Researcher: Which surface does this nanobody cover on its target, a halobacterial output domain-containing protein from Natrialbaceae?

Target: MNERTTTNSPGCGFGQRVQYDRDDNEPPSIAVATALATYHGEDVTDSSVRLYDHIDPEALDSLFVHTYQGGTRSNGTVIFDVGEVTVTVRPETVEVAE

Starting nanobody: QVQLVESGGALVQPGGSLRLSCAASGFTFSYSIMSWYRQAPGKEREWVAAIVVAQGIISYEDSVKGRFTISRDDARNTVYLQMNSLKPEDTAVYYCARREVFYQDEFRYWGQGTQVTVSS

Folding the sequences together gives this model.
């Protein structure tokens, strides 16, 4: 379940936040695309974000492949910006926030 | 090299059924939104159904809901369209299409199409 904060106030400067829980069989890159679409109030199939402009989806997925391939394990965190938001990728979650 | 090969089109009577197949290669199947489109003579190509492969999220055009079913076989990189209760209005060339989740429509790839004819 994505959780979206609607406390956006022009005077406060706070933005919304999305936290997306990734299924074991779902590639991290797909989870990122879905979290970004959710952040913008969009469906993943109709998203305005072009993820390839910001990160290589295959490279991102290779860092977390251990859980569904039986290979080397990764517990790292990947952080990158998409426009004005920051995407944080952990082994089981994706967060999108300003 | 992206390839999409449709098959299964045929001549069928109203009320009949067909299953279309789309064999796919040359791309990461799990990154795909796979779709079926159709184009009747003299009409614009129209969307029929789609599946987000990694998530299994499915959508249909209103006119085919309850009659058509999209599915996939991940092991064979193949998408299907089961078409039941066929009507003459379903007569068209059916196209398989692929788009990556990460890019918009400009990276959509098309097959060559398969002819479905529904006639009495």
């Amino acid at each position: 379940m994505n959780e979206r904060t609607t406390t956006n106030s022009p005077g406060c400067g706070f933005g919304q936040r999305v936290q997306y829980d990734r299924d074991d069989n779902e590639p991290p890159s797909i989870a990122v695309a879905t979290a970004l679409a959710t952040y913008h109030g969009e469906d993943v199939t109709d998203s305005s974000v072009r993820l390839y402009d910001h990160i290589d989806p295959e490279a991102l997925d290779s860092l977390f492949v251990h859980t569904y391939q039986g290979g080397t394990r990764s517990n790292g965190t990947v952080i990158f910006d998409v426009g004005e938001v920051t995407v944080t990728v952990r082994p089981e979650t994706v967060e999108v926030a300003e | 090299q992206v390839q999409l090969v449709e098959s299964g089109g045929a001549l069928v009577q109203p009320g009949g059924s067909l299953r279309l197949s789309c064999a796919a290669s040359g791309f990461t199947f799990s990154y795909s939104i796979m779709s079926w489109y159709r184009q009747a003579p003299g009409k614009e190509r129209e969307w029929v159904a789609a599946i987000v492969v990694a998530q299994g999220i499915i959508s249909y055009e209103d006119s085919v809901k309850g009659r058509f079913t999209i599915s996939r076989d991940d092991a064979r990189n193949t998408v299907y369209l089961q078409m039941n209760s066929l009507k003459p209005e379903d007569t068209a060339v059916y196209y398989c299409a692929r788009r990556e989740v990460f890019y918009q429509d400009e990276f959509r790839y098309w097959g060559q199409g398969t002819q479905v004819t529904v006639s009495s």

Modeller: It covers helical target residues, including I30, L51, Y52 and P57, and loops at E26, P27 and D43 to R50. All structures and binding effects here are computed, not measured. Numbering runs sequentially along each chain, without an antibody scheme. The parent sequence is the best design so far.

Researcher: In the binder's CDR2 loop, Q55 hydrogen-bonds to target E26 and T34 and touches I30; in CDR3, E100 hydrogen-bonds to target Y52. Sort Q55S+E100D: stronger binder, weaker binder or no change?

Modeller: Stronger, as predicted, so it becomes the parent sequence. S55 touches target E26, while D100 has no steady partner. The pose shifts, bringing binder A50 and I57 against target T45 and V44. Shorter side chains may permit a better fit, though neither mutation is isolated.

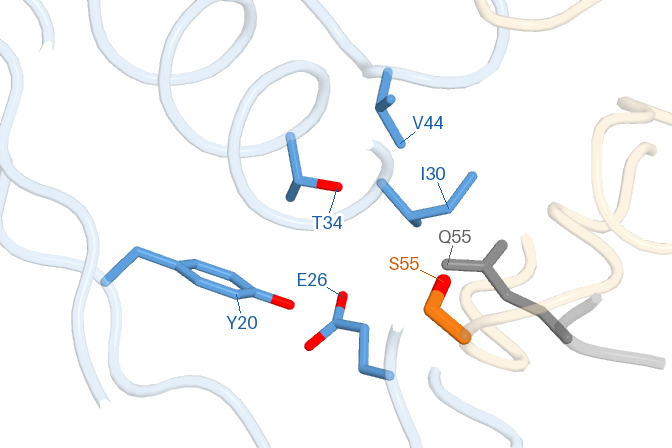
Q55S near target E26, I30 and T34, with the old side chain gray, the new orange and target residues blue. Each close-up shows one of several predicted models, with close polar atoms joined by dashes; a bond that most other predictions lack is treated as absent in the text.

Researcher: I33 in CDR1 rests against target T45, and S59 in CDR2 hydrogen-bonds to target D43. Suppose I33W+S59G is introduced. What happens to binding?

Modeller: It probably weakens greatly. No reliable pose emerges, so I can only infer that tryptophan crowds the target loop or glycine sacrifices a useful bond.

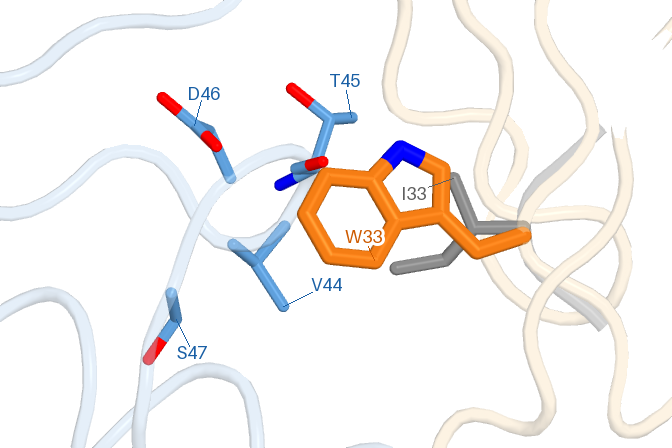
I33W overlaid on the earlier pose, near target V44 to S47.

Researcher: Y31 in CDR1 touches target E58 and hydrogen-bonds to D61, while binder I33 meets target T45. Would Y31D+I33P help or hurt?

Modeller: Hurt badly, the prediction says, leaving the placement uncertain. Aspartate may repel those acidic target residues, and proline may distort CDR1.

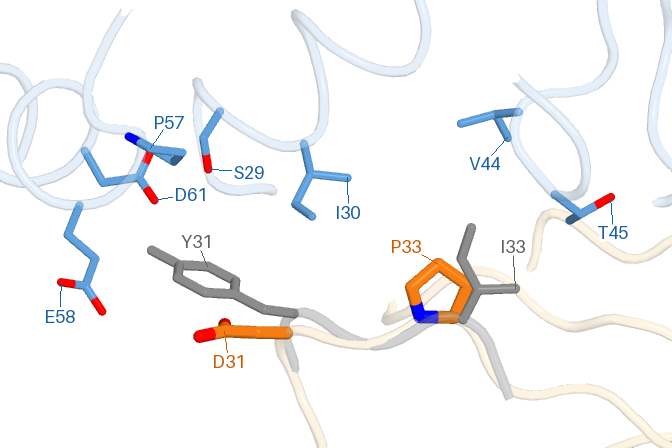
Y31D+I33P overlaid on the earlier pose, near target T45, E58 and D61.

Researcher: G56 in CDR2 has no steady contact; Y103 in CDR3 lies along target S47 to R50, hydrogen-bonding to the S47 backbone. Claim: G56K+Y103V beats the parent sequence. Agree?

Modeller: Disagree; predicted binding is far worse, with no dependable pose. Valine may be too short here, or CDR2 may need glycine's flexibility.

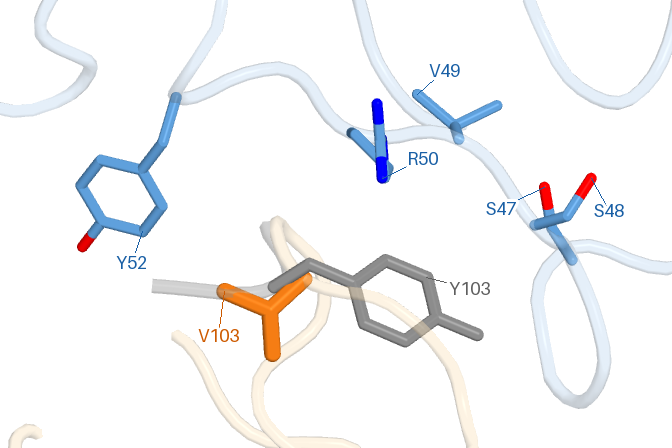
Y103V beside target S47 to R50 and Y52.

Researcher: In CDR2, S55 touches target E26 and I57 touches target V44. Tell me what S55Y+I57Y does to affinity.

Modeller: It lowers predicted affinity. Y55 reaches target R4, E26 and I30 and hydrogen-bonds to T34; Y57 bonds to target D43. However, binder A50 and A54 lose target T45 and P27, so the rings may displace their neighbours.

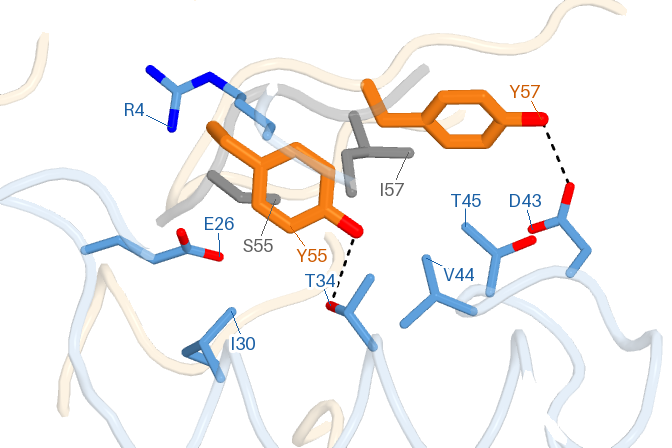
S55Y+I57Y among target E26, I30, T34 and D43.

Researcher: Binder Y31 engages target E58 and D61, and Q104 in CDR3 touches target Y52. I need something at least as good as the parent sequence. Does Y31Q+Q104F qualify?

Modeller: No, it is predicted to fall far short. Losing the tyrosine ring may matter, but without a trustworthy pose the contacts offer no explanation.

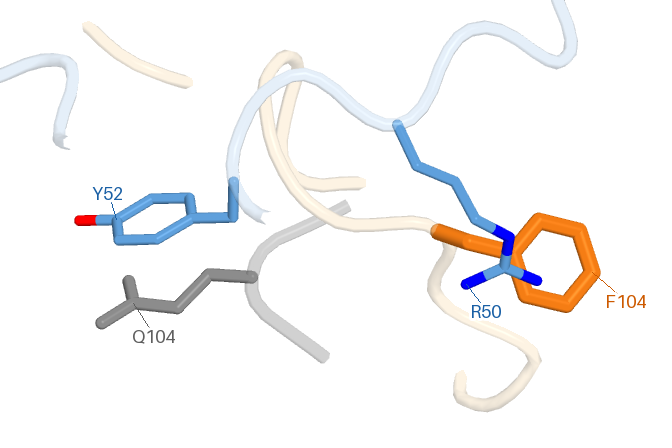
Q104F overlaid on the earlier pose, near target R50 and Y52.

Researcher: Binder S59 bonds to target D43. F102 in CDR3 sits among target S29, I30, A33, L51, Y52 and P57, with a backbone hydrogen bond to L51. Is S59Q+F102V stronger, weaker or unchanged?

Modeller: Much weaker in the prediction, with no clear binding position. Valine plausibly underfills that pocket, although S59Q may contribute.

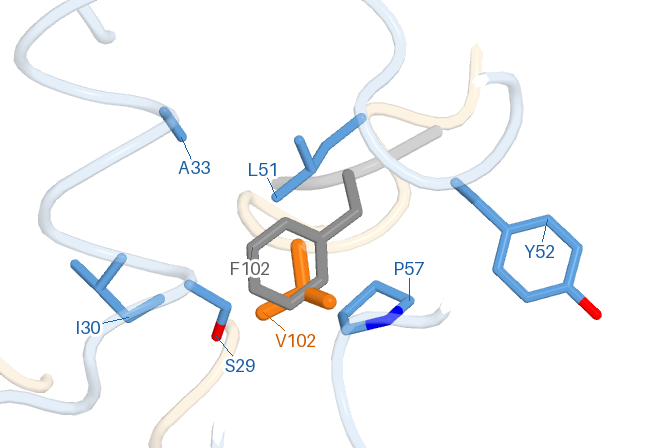
F102V among target I30, A33, L51 and P57.

Researcher: Suppose F102N alone replaces the ring in that pocket. What happens to binding?

Modeller: It probably weakens. N102 hydrogen-bonds to target S29 and, backbone to backbone, to L51 and Y52, but loses I30 and A33. Polar bonds apparently cannot replace the buried hydrophobic ring.

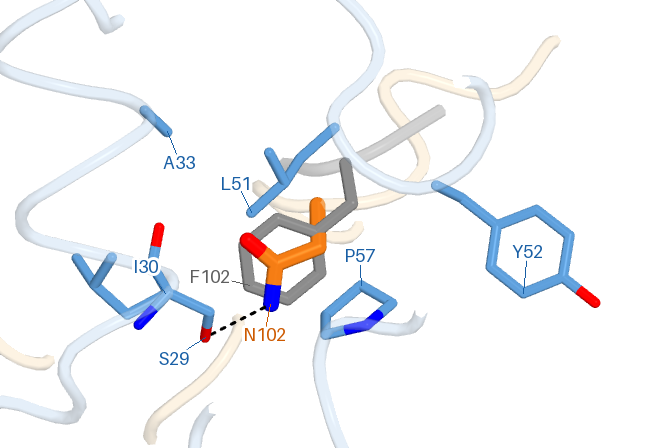
F102N near target S29, L51 and Y52.

Researcher: Binder F102 fills the pocket, and Y103 lines target S47 to R50. Would F102Y+Y103R help or hurt?

Modeller: Neither, really, as modelled, so the parent sequence stays. Y102 bonds to target S29 but loses A33, R103 touches target Y52, and binder R99 gains a salt bridge to target D46. The mutations could be neutral or could cancel.

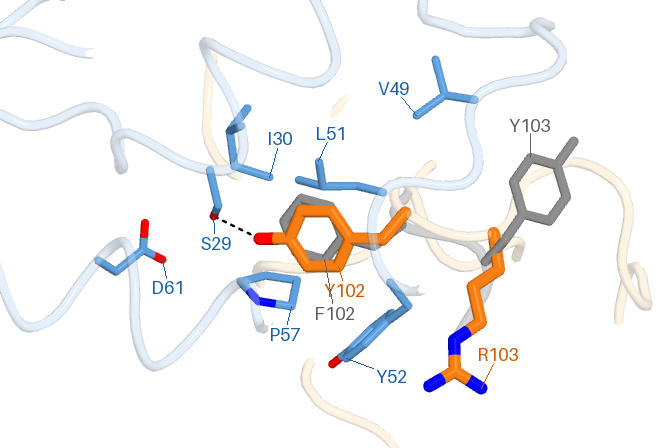
F102Y+Y103R near target S29, L51 and Y52.

Researcher: In CDR2, S55 touches target E26, and I58 has no steady partner. Claim: S55P+I58E binds better. Agree?

Modeller: Disagree; computed binding is far worse. P55 touches target E26 and I30, and binder E58 finds no steady partner. Binder A54 and I57 lose target I30 and V44, suggesting that CDR2 is pulled off its hydrophobic contacts.

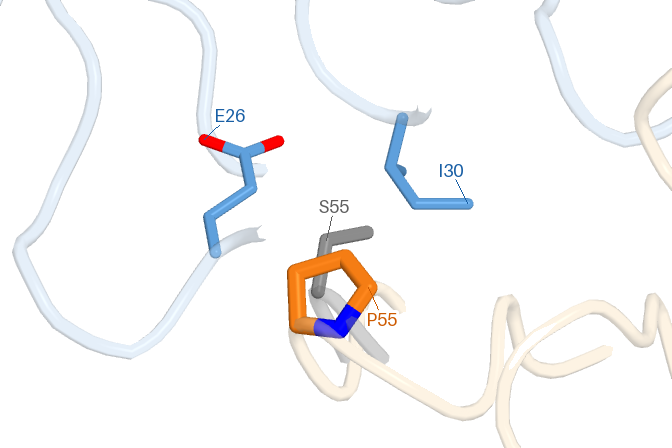
P55 from S55P beside target E26 and I30.

Researcher: Back to binder F102, in the pocket around target I30, A33 and L51. What does F102W do to affinity?

Modeller: Lowers it, by prediction. W102 keeps most contacts but loses target A33, so the larger ring probably sits less snugly.

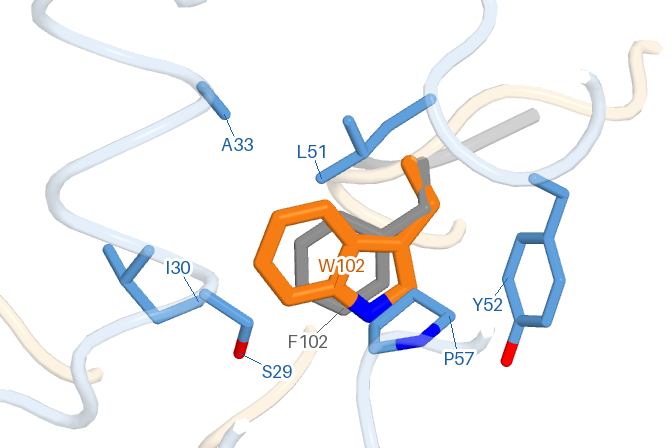
F102W among target I30, A33, L51 and Y52.

Researcher: Binder Y31 engages target E58 and D61; V101 in CDR3 only grazes target I30, A33, V44 and V49. Does Y31F+V101G at least match the parent sequence?

Modeller: No, predicted binding falls far short, and the pose is unresolved. Phenylalanine lacks the hydroxyl for bonding to target D61, and glycine may loosen CDR3.

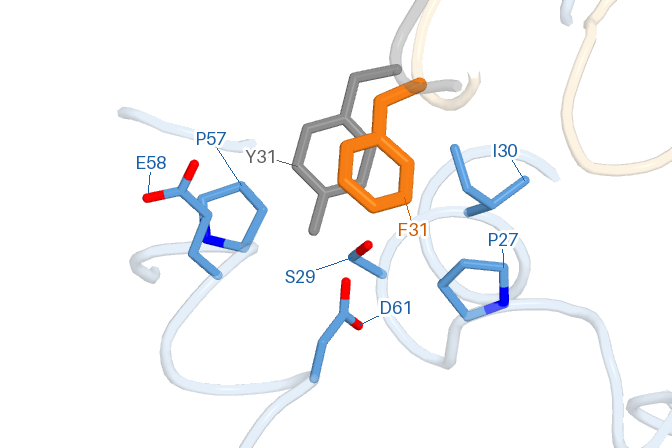
Y31F overlaid on the earlier pose, near target E58 and D61.

Researcher: Binder Y31 meets target E58 and D61, and Y103 follows target S47 to R50. Which bin takes Y31L+Y103R: stronger, weaker or unchanged?

Modeller: Weaker, as computed. L31 touches target I30 instead, and R103 lies against target Y52. Losing the bond to target D61 is a plausible cost.

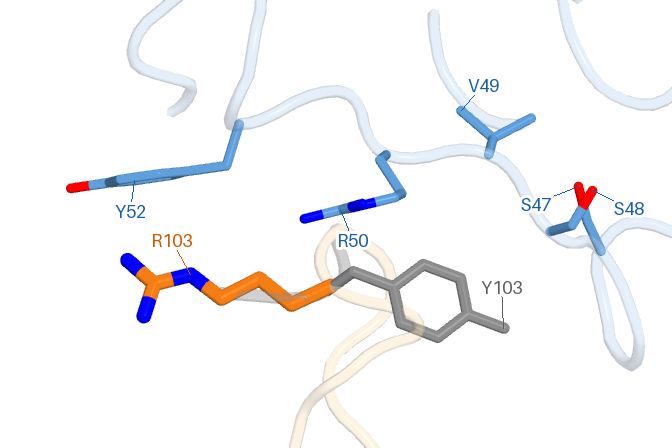
Y103R near target S47 to R50 and Y52.

Researcher: Suppose Y103R comes alone, replacing the tyrosine along target S47 to R50. What happens to binding?

Modeller: It likely improves, and this becomes the parent sequence. R103 trades those contacts for target Y52, whose ring may suit arginine's long, flat-ended side chain. By comparison, Y31L and F102Y appear to be liabilities in the paired rounds.

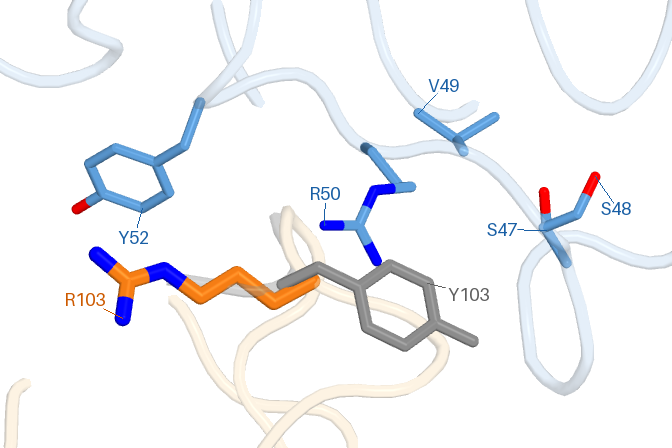
Y103R with target R50 and Y52.

Researcher: T28 in CDR1 has no steady contact, and V52 in CDR2 touches target V44. Would T28K+V52L help or hurt?

Modeller: Help, the prediction says, and both carry forward. L52 spans target I30 and V44, K28 brushes target E58, and binder Y31 gains target P57. Leucine's longer hydrophobic reach or lysine's complementary charge could be responsible.

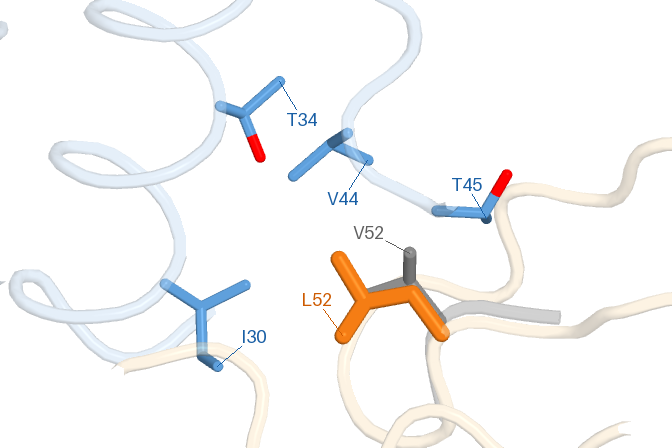
V52L near target I30 and V44.

Researcher: Binder F102 occupies its pocket, and R103 rests on target Y52. Claim: F102Y+R103G beats the parent sequence. Agree?

Modeller: Disagree; modelled binding is far worse. Y102 again bonds to target S29 and loses A33, while G103 merely skims target V49 and R50. Removing arginine probably compounds a poorer pocket fit.

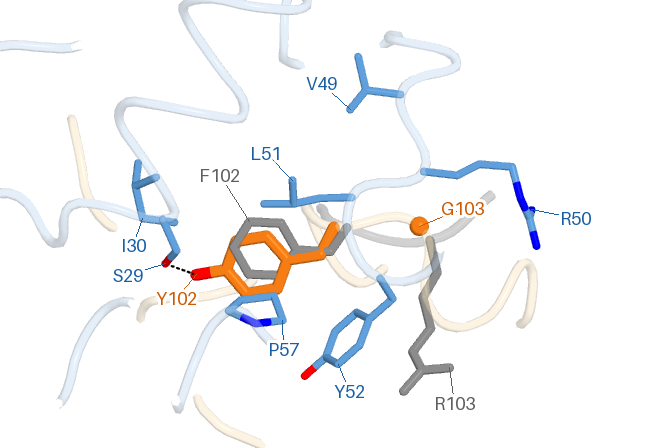
F102Y+R103G near target S29, V49, R50 and Y52.

Researcher: In CDR2, A54 touches target I30, and S59 now hydrogen-bonds to target T45. Tell me what A54I+S59Q does to affinity.

Modeller: It lowers predicted affinity sharply. I54 adds target P27, but Q59 swaps the T45 bond for contact with target D43, and binder L52 loses target I30. Extra bulk may unsettle this close fit.

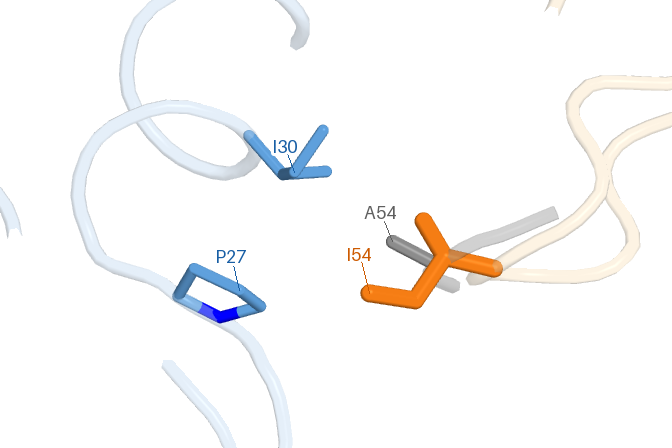
A54I beside target P27 and I30.

Researcher: Binder F102 holds the pocket, and Q104 touches target S48 and R50. With the parent sequence as the bar, does F102D+Q104H clear it?

Modeller: No, it is expected to fall far short, and no convincing pose appears. Burying a charge in that largely hydrophobic pocket is probably costly; histidine's share is unknown.

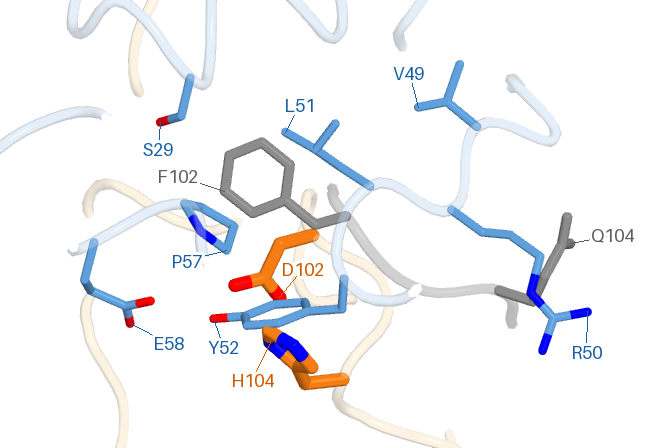
F102D+Q104H overlaid on the earlier pose, near target R50, L51 and Y52.

Researcher: Which design ranks highest overall?

Modeller: The one carrying T28K+V52L+Q55S+E100D+Y103R. It is predicted to bind far better than the start, with moderate confidence in its interface.

Its sequence: QVQLVESGGALVQPGGSLRLSCAASGFKFSYSIMSWYRQAPGKEREWVAAILVASGIISYEDSVKGRFTISRDDARNTVYLQMNSLKPEDTAVYYCARRDVFRQDEFRYWGQGTQVTVSS

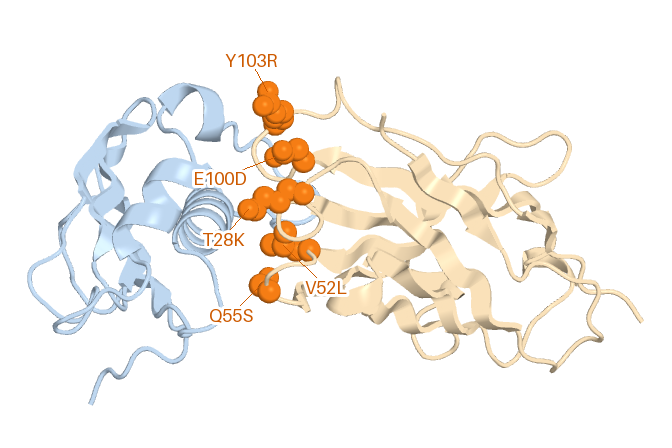
The final complex, with the target pale blue, the binder pale orange and side chains that differ from the start as orange spheres.

Researcher: What does this target want from a binder?

Modeller: The predictions favor phenylalanine at binder position 102, filling the pocket around target I30, A33 and L51, and arginine at 103 against target Y52. They favor tyrosine at 31, hydrogen-bonding to target D61 and the P57 backbone.

Less certainly, since the evidence comes from paired mutations, they favor moderately sized hydrophobic residues at binder 33, 52 and 57, covering target I30, V44 and T45, and small ones at 54, 55 and 59. They argue against polar or oversized replacements at 102, glycine at 101 or 103, and added rings in CDR2, even when these bring new hydrogen bonds.